A phenylalanine ends the target chain, just past a final β-strand whose backbone is open to pairing with a binder. The target was a DUF481 domain-containing protein from Gammaproteobacteria, possibly a single domain of it, and the binder was a 125-residue nanobody. Every structure here came from a model, and every effect on binding was predicted by evaluating those modelled interfaces, not measured.

Target sequence: MLARAAGNYVWKISDTTTFSEELTIDAGQDSTISKSVTGLKSQVAGNLATKLTLTIKNTSDVPPGVEKTDTETAVTLVYGF

Starting nanobody: QVQLVESGGGSVQAGGSLRLSCAASGSVSSIKVFGWFRQAPGKEREGVAALVRAFDDPYYANSVKGRFTVSLDNAKNTVYLQMNSLKPEDTALYYCAASDREDYYAGNERSYDYWGQGTQVTVSA

Predicted complex (target, then binder):
């Protein structure tokens, strides 16, 4: 049986800086995947922002030798219109 | 892979409203940004709105700012485009797009790898 739950939180710390948290849970027949994305975005010029994200993903049923938790960080540029 | 299906298009008179939906399925957890694009007859496809998922952060083309609102229902993997105060010049085929890239130009169609087939919006004077 497939089910999904999701939650989101956004906090505009200032005119140029935003915090976010996204949490999702995808429950399948054989495994459940839980994912957290924590973000901080800073507007650095006109249509340009930098973002820092931390993604934590947990998979409940994995092959032998594979870690259940995967963690990724990213620092990237975002351009608007 | 990601599949996108648009719905909600139709005909309205100028000043009216429509709400477009775009249901995403497949590997949807990888999507970083959703975009809405449109193509009027005889014109190039242009960006309309985009939503950066992690920050719930909308971007709009100047021609629609203040009239259109993009939003996401994350539990349903469905992105919406609420279009208010519609004008005849908004008549176009509207496309939903998505990207799983970390860095992107929100209004540039080259940044998006996944596309729907489009839904028609017609605004009569």
């Amino acid at each position: 049986m497939l089910a999904r739950a999701a939650g989101n939180y956004v906090w505009k710390i200032s005119d140029t800086t935003t915090f976010s948290e996204e949490l999702t849970i995808d429950a399948g027949q054989d495994s459940t995947i839980s994912k957290s994305v924590t973000g901080l975005k800073s507007q650095v010029a006109g249509n340009l922002a930098t973002k820092l994200t931390l993604t934590i993903k947990n998979t409940s049923d994995v092959p032998p030798g594979v870690e259940k938790t995967d963690t990724e960080t990213a620092v990237t540029l975002v351009y608007g219109f | 892979q990601v599949q996108l299906v648009e719905s909600g298009g139709g005909s309205v008179q100028a000043g009216g409203s429509l709400r477009l939906s775009c249901a995403a399925s497949g590997s949807v957890s990888s999507i970083k940004v959703f975009g809405w694009f449109r193509q009027a007859p005889g014109k190039e496809r242009e960006g309309v709105a985009a939503l950066v998922r992690a920050f719930d952060d909308p971007y709009y083309a100047n021609s629609v700012k203040g009239r259109f609102t993009v939003s996401l229902d994350n539990a349903k993997n469905t992105v919406y485009l609420q279009m208010n105060s519609l004008k005849p010049e908004d008549t176009a085929l509207y496309y939903c797009a998505a990207s799983d890239r970390e860095d992107y130009y929100a209004g540039n169609e080259r940044s998006y790898d996944y596309w729907g087939q489009g839904t028609q919006v017609t605004v009569s004077a």

Numbering runs sequentially along each chain, without an antibody scheme, and all mutations were in the nanobody.

In the starting model, CDR2 lay across the target's strands. Its Phe55 sat on the target's Ser20, Gly39, Leu40, Lys41, Lys51 and Thr53, while Arg53 and Asp57 formed salt bridges with the target's Glu22 and Lys41. In CDR3, Tyr104 and Ala106 paired backbone to backbone with the target's Tyr79. This design began as the current lead, against which each variant was judged.

Phe55→Tyr + Tyr59→Lys + Tyr105→Met was predicted to be deleterious. Tyr59 in CDR2 had rested on the target's Val78, Gly80 and terminal Phe81, and Tyr105 in CDR3 on its Tyr79. No reliable binding mode emerged. Removing these rings or crowding a hydroxyl into the Phe55 site could each have contributed.

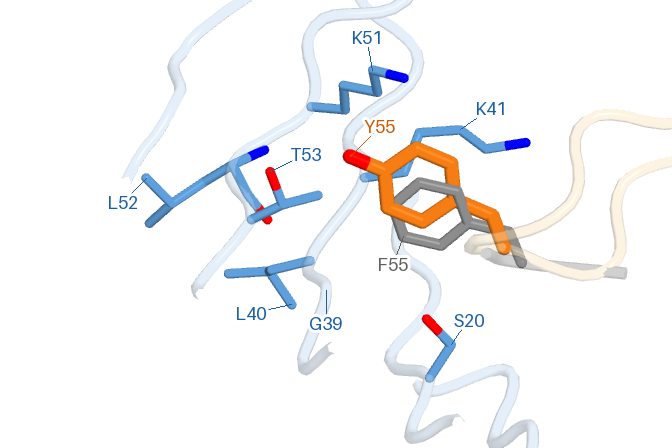
Phe55→Tyr, overlaid on the earlier pose near Ser20, Gly39, Lys41 and Lys51, with the old side chain gray, the new one orange and target residues blue. Dashes in these pictures mark polar contacts in a single prediction; the text counts only contacts that most of the models share.

Ser29→Gln + Ala50→Thr + Phe55→Ala was also predicted to be deleterious, and its placement was uncertain. Ser29 in CDR1 had made a backbone hydrogen bond to the target's Lys35, and Ala50 in CDR2 had only grazed Phe81. Stripping the broadly packed Phe55 ring was the likeliest cause, though it was not isolated.

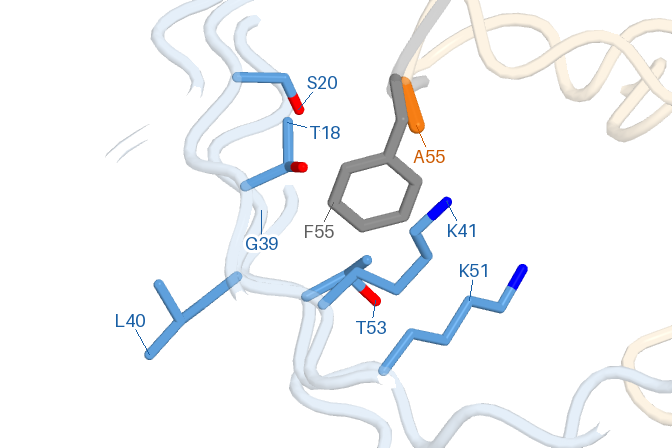
Phe55→Ala, overlaid on the earlier pose near the target's Ser20, Gly39, Lys41 and Lys51.

For Tyr105→Asn, the predicted effect was neutral. Giving up the ring that lay against the target's Tyr79 apparently cost little, but the variant could not be docked with confidence, so this was weak evidence of tolerance.

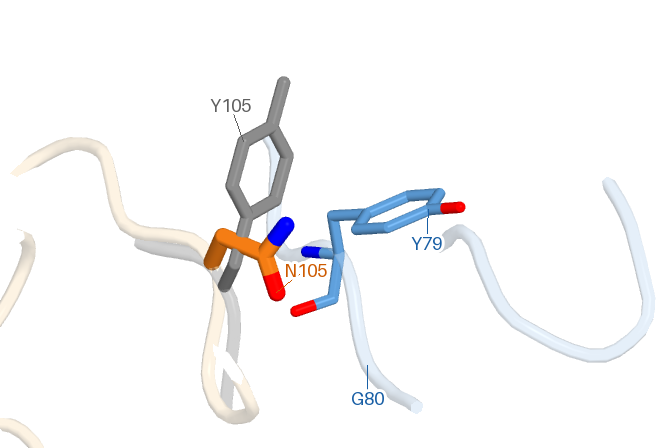
Tyr105→Asn beside the target's Tyr79 and Gly80.

Asp57→Tyr was predicted to be deleterious. The aspartate had lain against the target's Lys41 and paired with its charge, which a bulky, uncharged ring cannot do. That loss plausibly explained the result, although no dependable pose was available to confirm it.

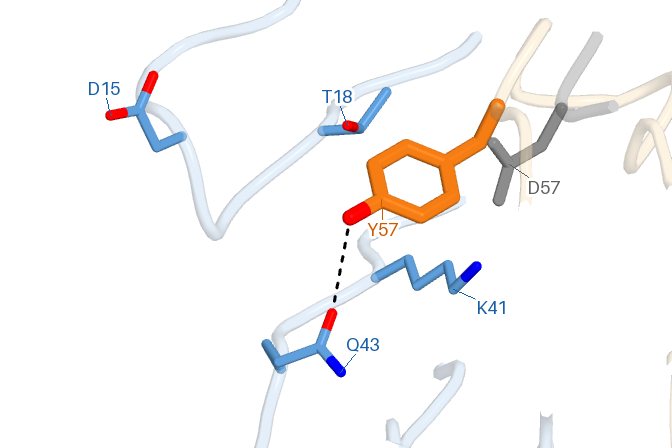
Asp57→Tyr near the target's Thr18, Lys41 and Gln43.

The prediction for Ala50→Lys + Tyr59→Arg + Tyr105→Arg was deleterious, with no settled pose. Residues that had touched the target's Val78 to Phe81 all became long and cationic. They probably suited that largely nonpolar stretch poorly, and may have been repelled by the target's nearby Lys41.

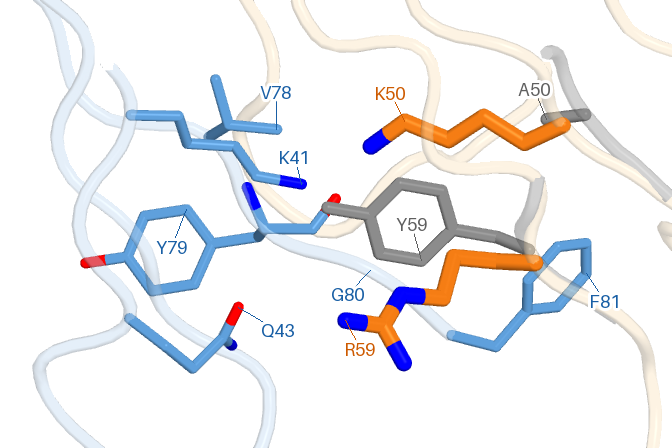
Tyr59→Arg and Ala50→Lys, overlaid on the earlier pose near the target's Lys41, Val78 and Phe81.

Tyr105→Ile was predicted to be neutral. Isoleucine leaned on the target's Tyr79 as tyrosine had, suggesting that this contact did not require an aromatic ring. The current lead stayed unchanged.

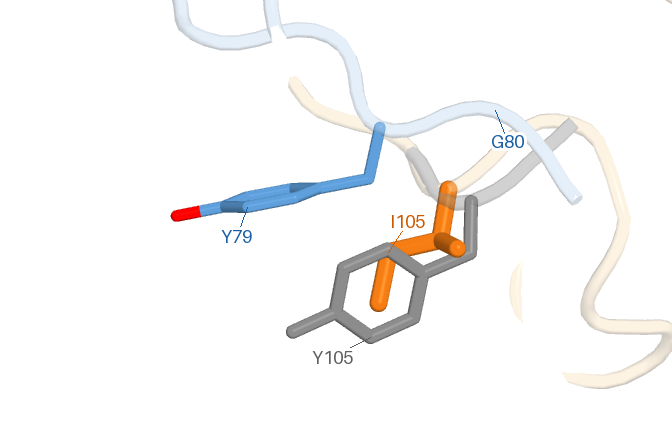
Tyr105→Ile beside the target's Tyr79 and Gly80.

Tyr104→Trp + Tyr105→Asn + Gly107→Arg came out as deleterious in the prediction. Besides its backbone pairing, Tyr104 had covered the target's Val78, while Gly107 had brushed Gly80 and Phe81. The new pose was unreliable. Since Asn105 alone had seemed neutral, added bulk at 104 or 107 was the more probable cause.

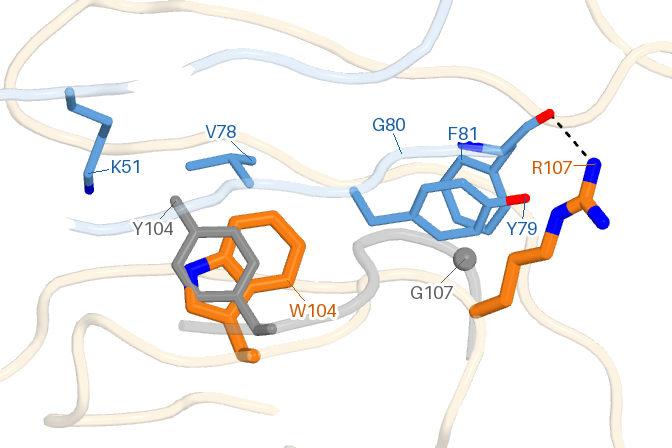
Tyr104→Trp and Gly107→Arg near the target's Lys51, Val78, Tyr79 and Phe81.

Glu102→Trp + Tyr105→Ala + Gly107→Val was predicted to be deleterious and gave no trustworthy pose. Glu102 in CDR3 had formed a salt bridge with the target's Lys51 and touched Thr76, though it lay near the like-charged Glu72. Losing that bridge, trimming the Tyr79 contact or stiffening the loop at 107 might each have mattered.

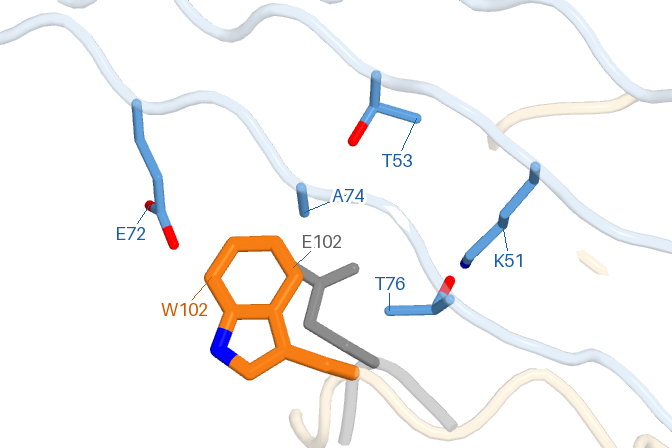
Glu102→Trp, overlaid on the earlier pose near the target's Lys51, Glu72 and Thr76.

Ala54→Leu was predicted to be strongly beneficial and became the current lead. This CDR2 position kept its backbone hydrogen bond to the target's Ser20, and the longer side chain now packed against Ser20 and Val37, presumably filling space that alanine had left open. The nanobody's Phe55 also reached Thr18, Arg53 settled against Glu22 and Tyr105 touched Gly80, while framework Ala61 left Phe81.

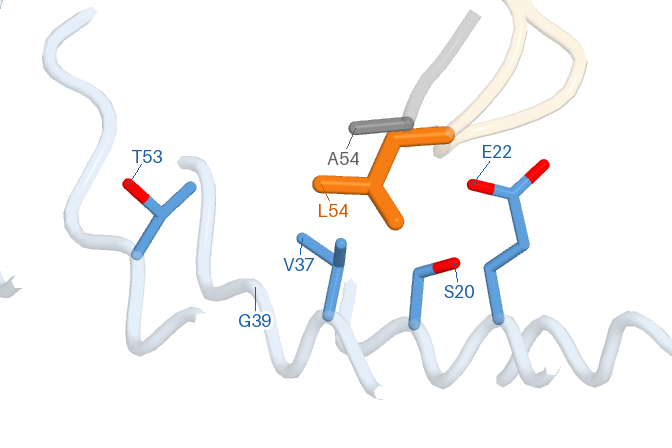
Ala54→Leu near the target's Ser20, Glu22 and Val37.

A strongly deleterious effect was predicted for Arg53→Asn + Glu102→Val + Tyr104→Gln. It removed the salt bridges to the target's Glu22 and Lys51 along with the ring over Val78. With no credible pose, the penalty could not be divided among them.

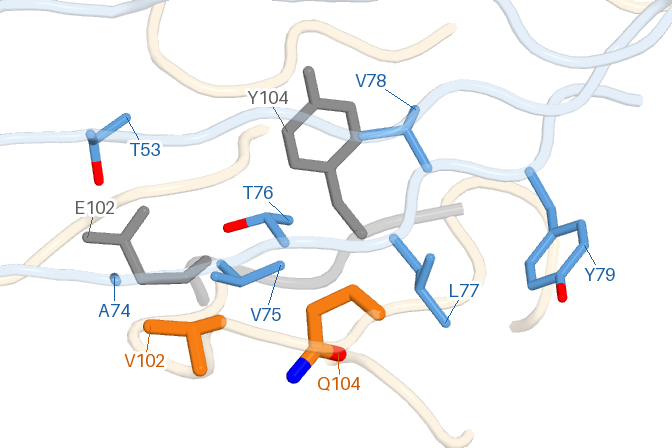
Glu102→Val and Tyr104→Gln near the target's Thr76, Leu77, Val78 and Tyr79.

Tyr59→Phe was predicted to be neutral and was not kept. Both rings rested on the target's Gly80 and Phe81, so the hydroxyl seemed to add little in this background.

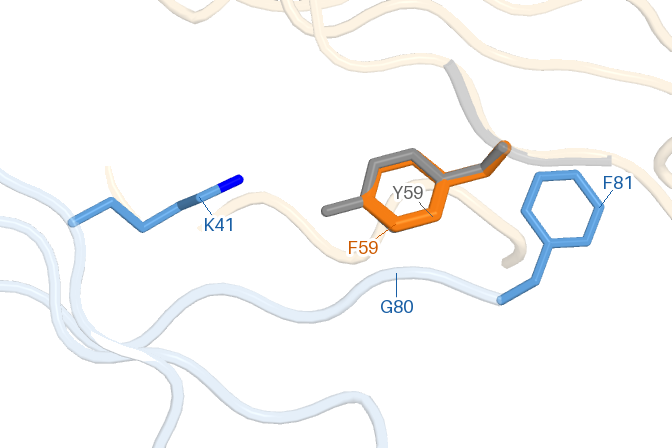
Tyr59→Phe near the target's Lys41, Gly80 and Phe81.

Lys32→Asp + Val52→Asp + Tyr104→Asp was predicted to be strongly beneficial, and the current lead now carried these mutations plus Leu54. Neither Lys32 in CDR1 nor Val52 in CDR2 had made a steady contact. Asp32 now formed a salt bridge with the target's Lys51, and Asp52 bridged both Lys41 and Lys51. Asp104 gave up the packing on Val78 but extended the backbone pairing to Leu77. Elsewhere, the nanobody's Tyr59 gained a hydrogen bond to Lys41 and contact with Val78, Leu54 reached Glu22, and Ser29 released Lys35. Matching the two target lysines with acids was a likely source of the gain, though the mutations arrived together.

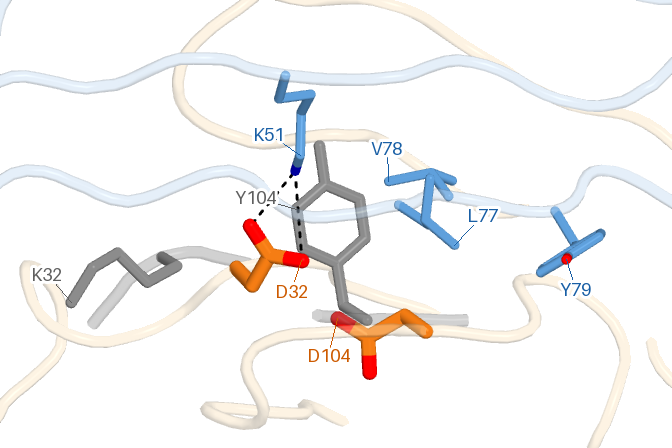
Tyr104→Asp and Lys32→Asp near the target's Lys51, Leu77, Val78 and Tyr79.

On its own, Asp104→Phe was predicted to be deleterious. The backbone pairing with the target's Leu77 and Tyr79 survived and the ring restored contact with Val78, but the nanobody's Asp32 lost its salt bridge to Lys51. The extra packing apparently did not make up for disturbing the charges around that lysine.

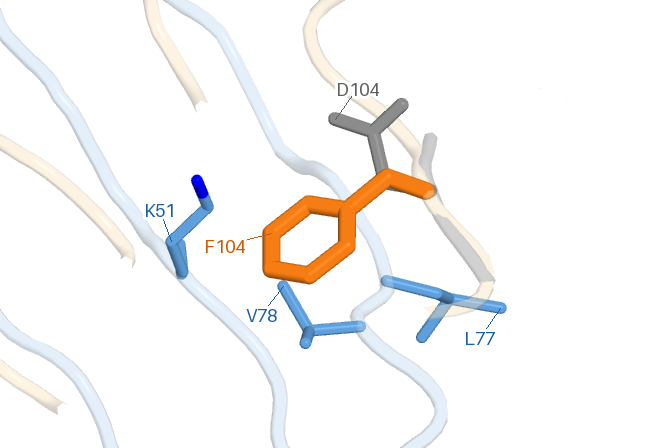
Asp104→Phe near the target's Lys51, Leu77 and Val78.

Asp56→Gly + Glu102→Asp + Asp104→Glu was likewise predicted to be deleterious. Glu104 kept the strand pairing and Asp102 made a backbone bond to the target's Leu77, but Gly56 in CDR2 dropped the backbone hydrogen bond to Lys12. The nanobody's Tyr59 and Asp103 also lost hydrogen bonds to Lys41 and Leu77. New contacts, including a salt bridge from Asp57 to Lys12, seemed not to compensate, and no single cause stood out.

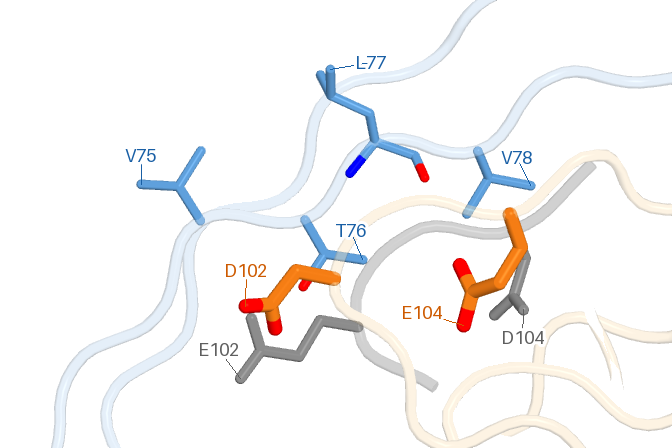
Asp104→Glu and Glu102→Asp along the target's Val75 to Val78.

For Asp32→Arg + Phe55→Tyr + Tyr105→Phe, the predicted effect was strongly deleterious. Arg32 paired with the target's Glu22 but put positive charge beside Lys51. Tyr55 hydrogen-bonded to Lys12 and Ser20 while losing the packing on Gly39, Leu40 and Lys51, and Phe105 stayed on Tyr79. The salt bridges from the nanobody's Asp52 and Arg53 disappeared, pointing to a disrupted charge network and a displaced ring at 55.

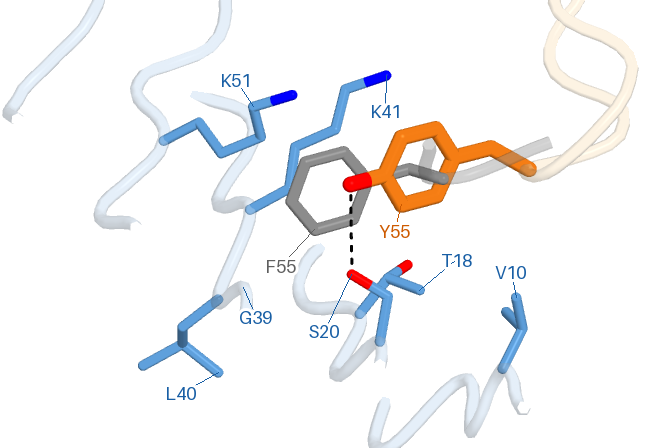
Phe55→Tyr near the target's Thr18, Ser20, Gly39, Lys41 and Lys51.

Asp32→Lys + Leu54→Gly + Glu102→Asp was predicted to be strongly deleterious. Lys32 made no steady contact, although Asp102 took up a salt bridge with the target's Lys51. Gly54 only skimmed the surface where leucine had covered Ser20, Glu22 and Val37, and the nanobody's Asp103 and Asp104 lost their hydrogen bonds to Leu77. The outcome fitted the earlier evidence for leucine at 54, without isolating it.

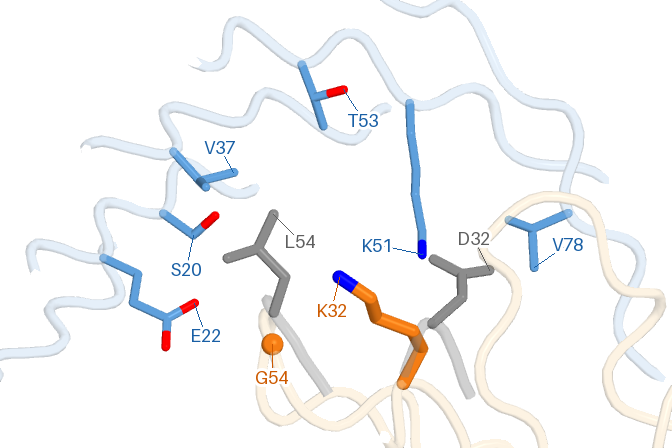
Leu54→Gly and Asp32→Lys near the target's Ser20, Glu22, Val37 and Lys51.

The best design overall carried Lys32→Asp + Val52→Asp + Ala54→Leu + Tyr104→Asp. It was predicted to bind far better than the starting nanobody, and its interface was modelled with confidence.

Final nanobody: QVQLVESGGGSVQAGGSLRLSCAASGSVSSIDVFGWFRQAPGKEREGVAALDRLFDDPYYANSVKGRFTVSLDNAKNTVYLQMNSLKPEDTALYYCAASDREDDYAGNERSYDYWGQGTQVTVSA

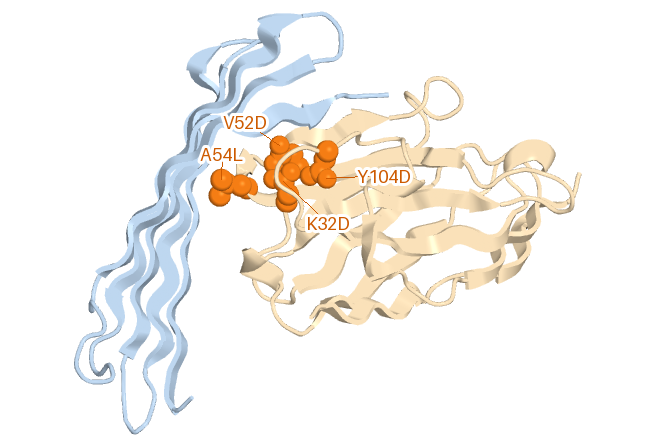
The whole final complex, with the target pale blue, the nanobody pale orange and side chains that differ from the start shown as orange spheres.

For this target, the predictions favored a hydrophobic CDR2 tip flanked by matched charges. Leucine at nanobody position 54, the one gain traced to a single mutation, covered the target's Ser20 and Val37, while Phe55 lay over Gly39 and between Lys41 and Lys51. Those target lysines were best met by aspartates at 32, 52 and 57, and the target's Glu22 by Arg53. Along the terminal strand, the favored CDR3 paired its backbone with Leu77 and Tyr79 through positions 104 and 106, with aspartate preferred to phenylalanine at 104. Position 59 accepted either tyrosine or phenylalanine against the target's Phe81, and 105 accepted tyrosine or isoleucine against Tyr79, both tested before the aspartates were added.

The predictions argued against replacing Asp57 with a ring. On the weaker evidence of combined mutations, they also disfavored positive charge near the target's lysines or its terminal residues, shrinking 54 or 55, adding a hydroxyl at 55, and enlarging Gly107.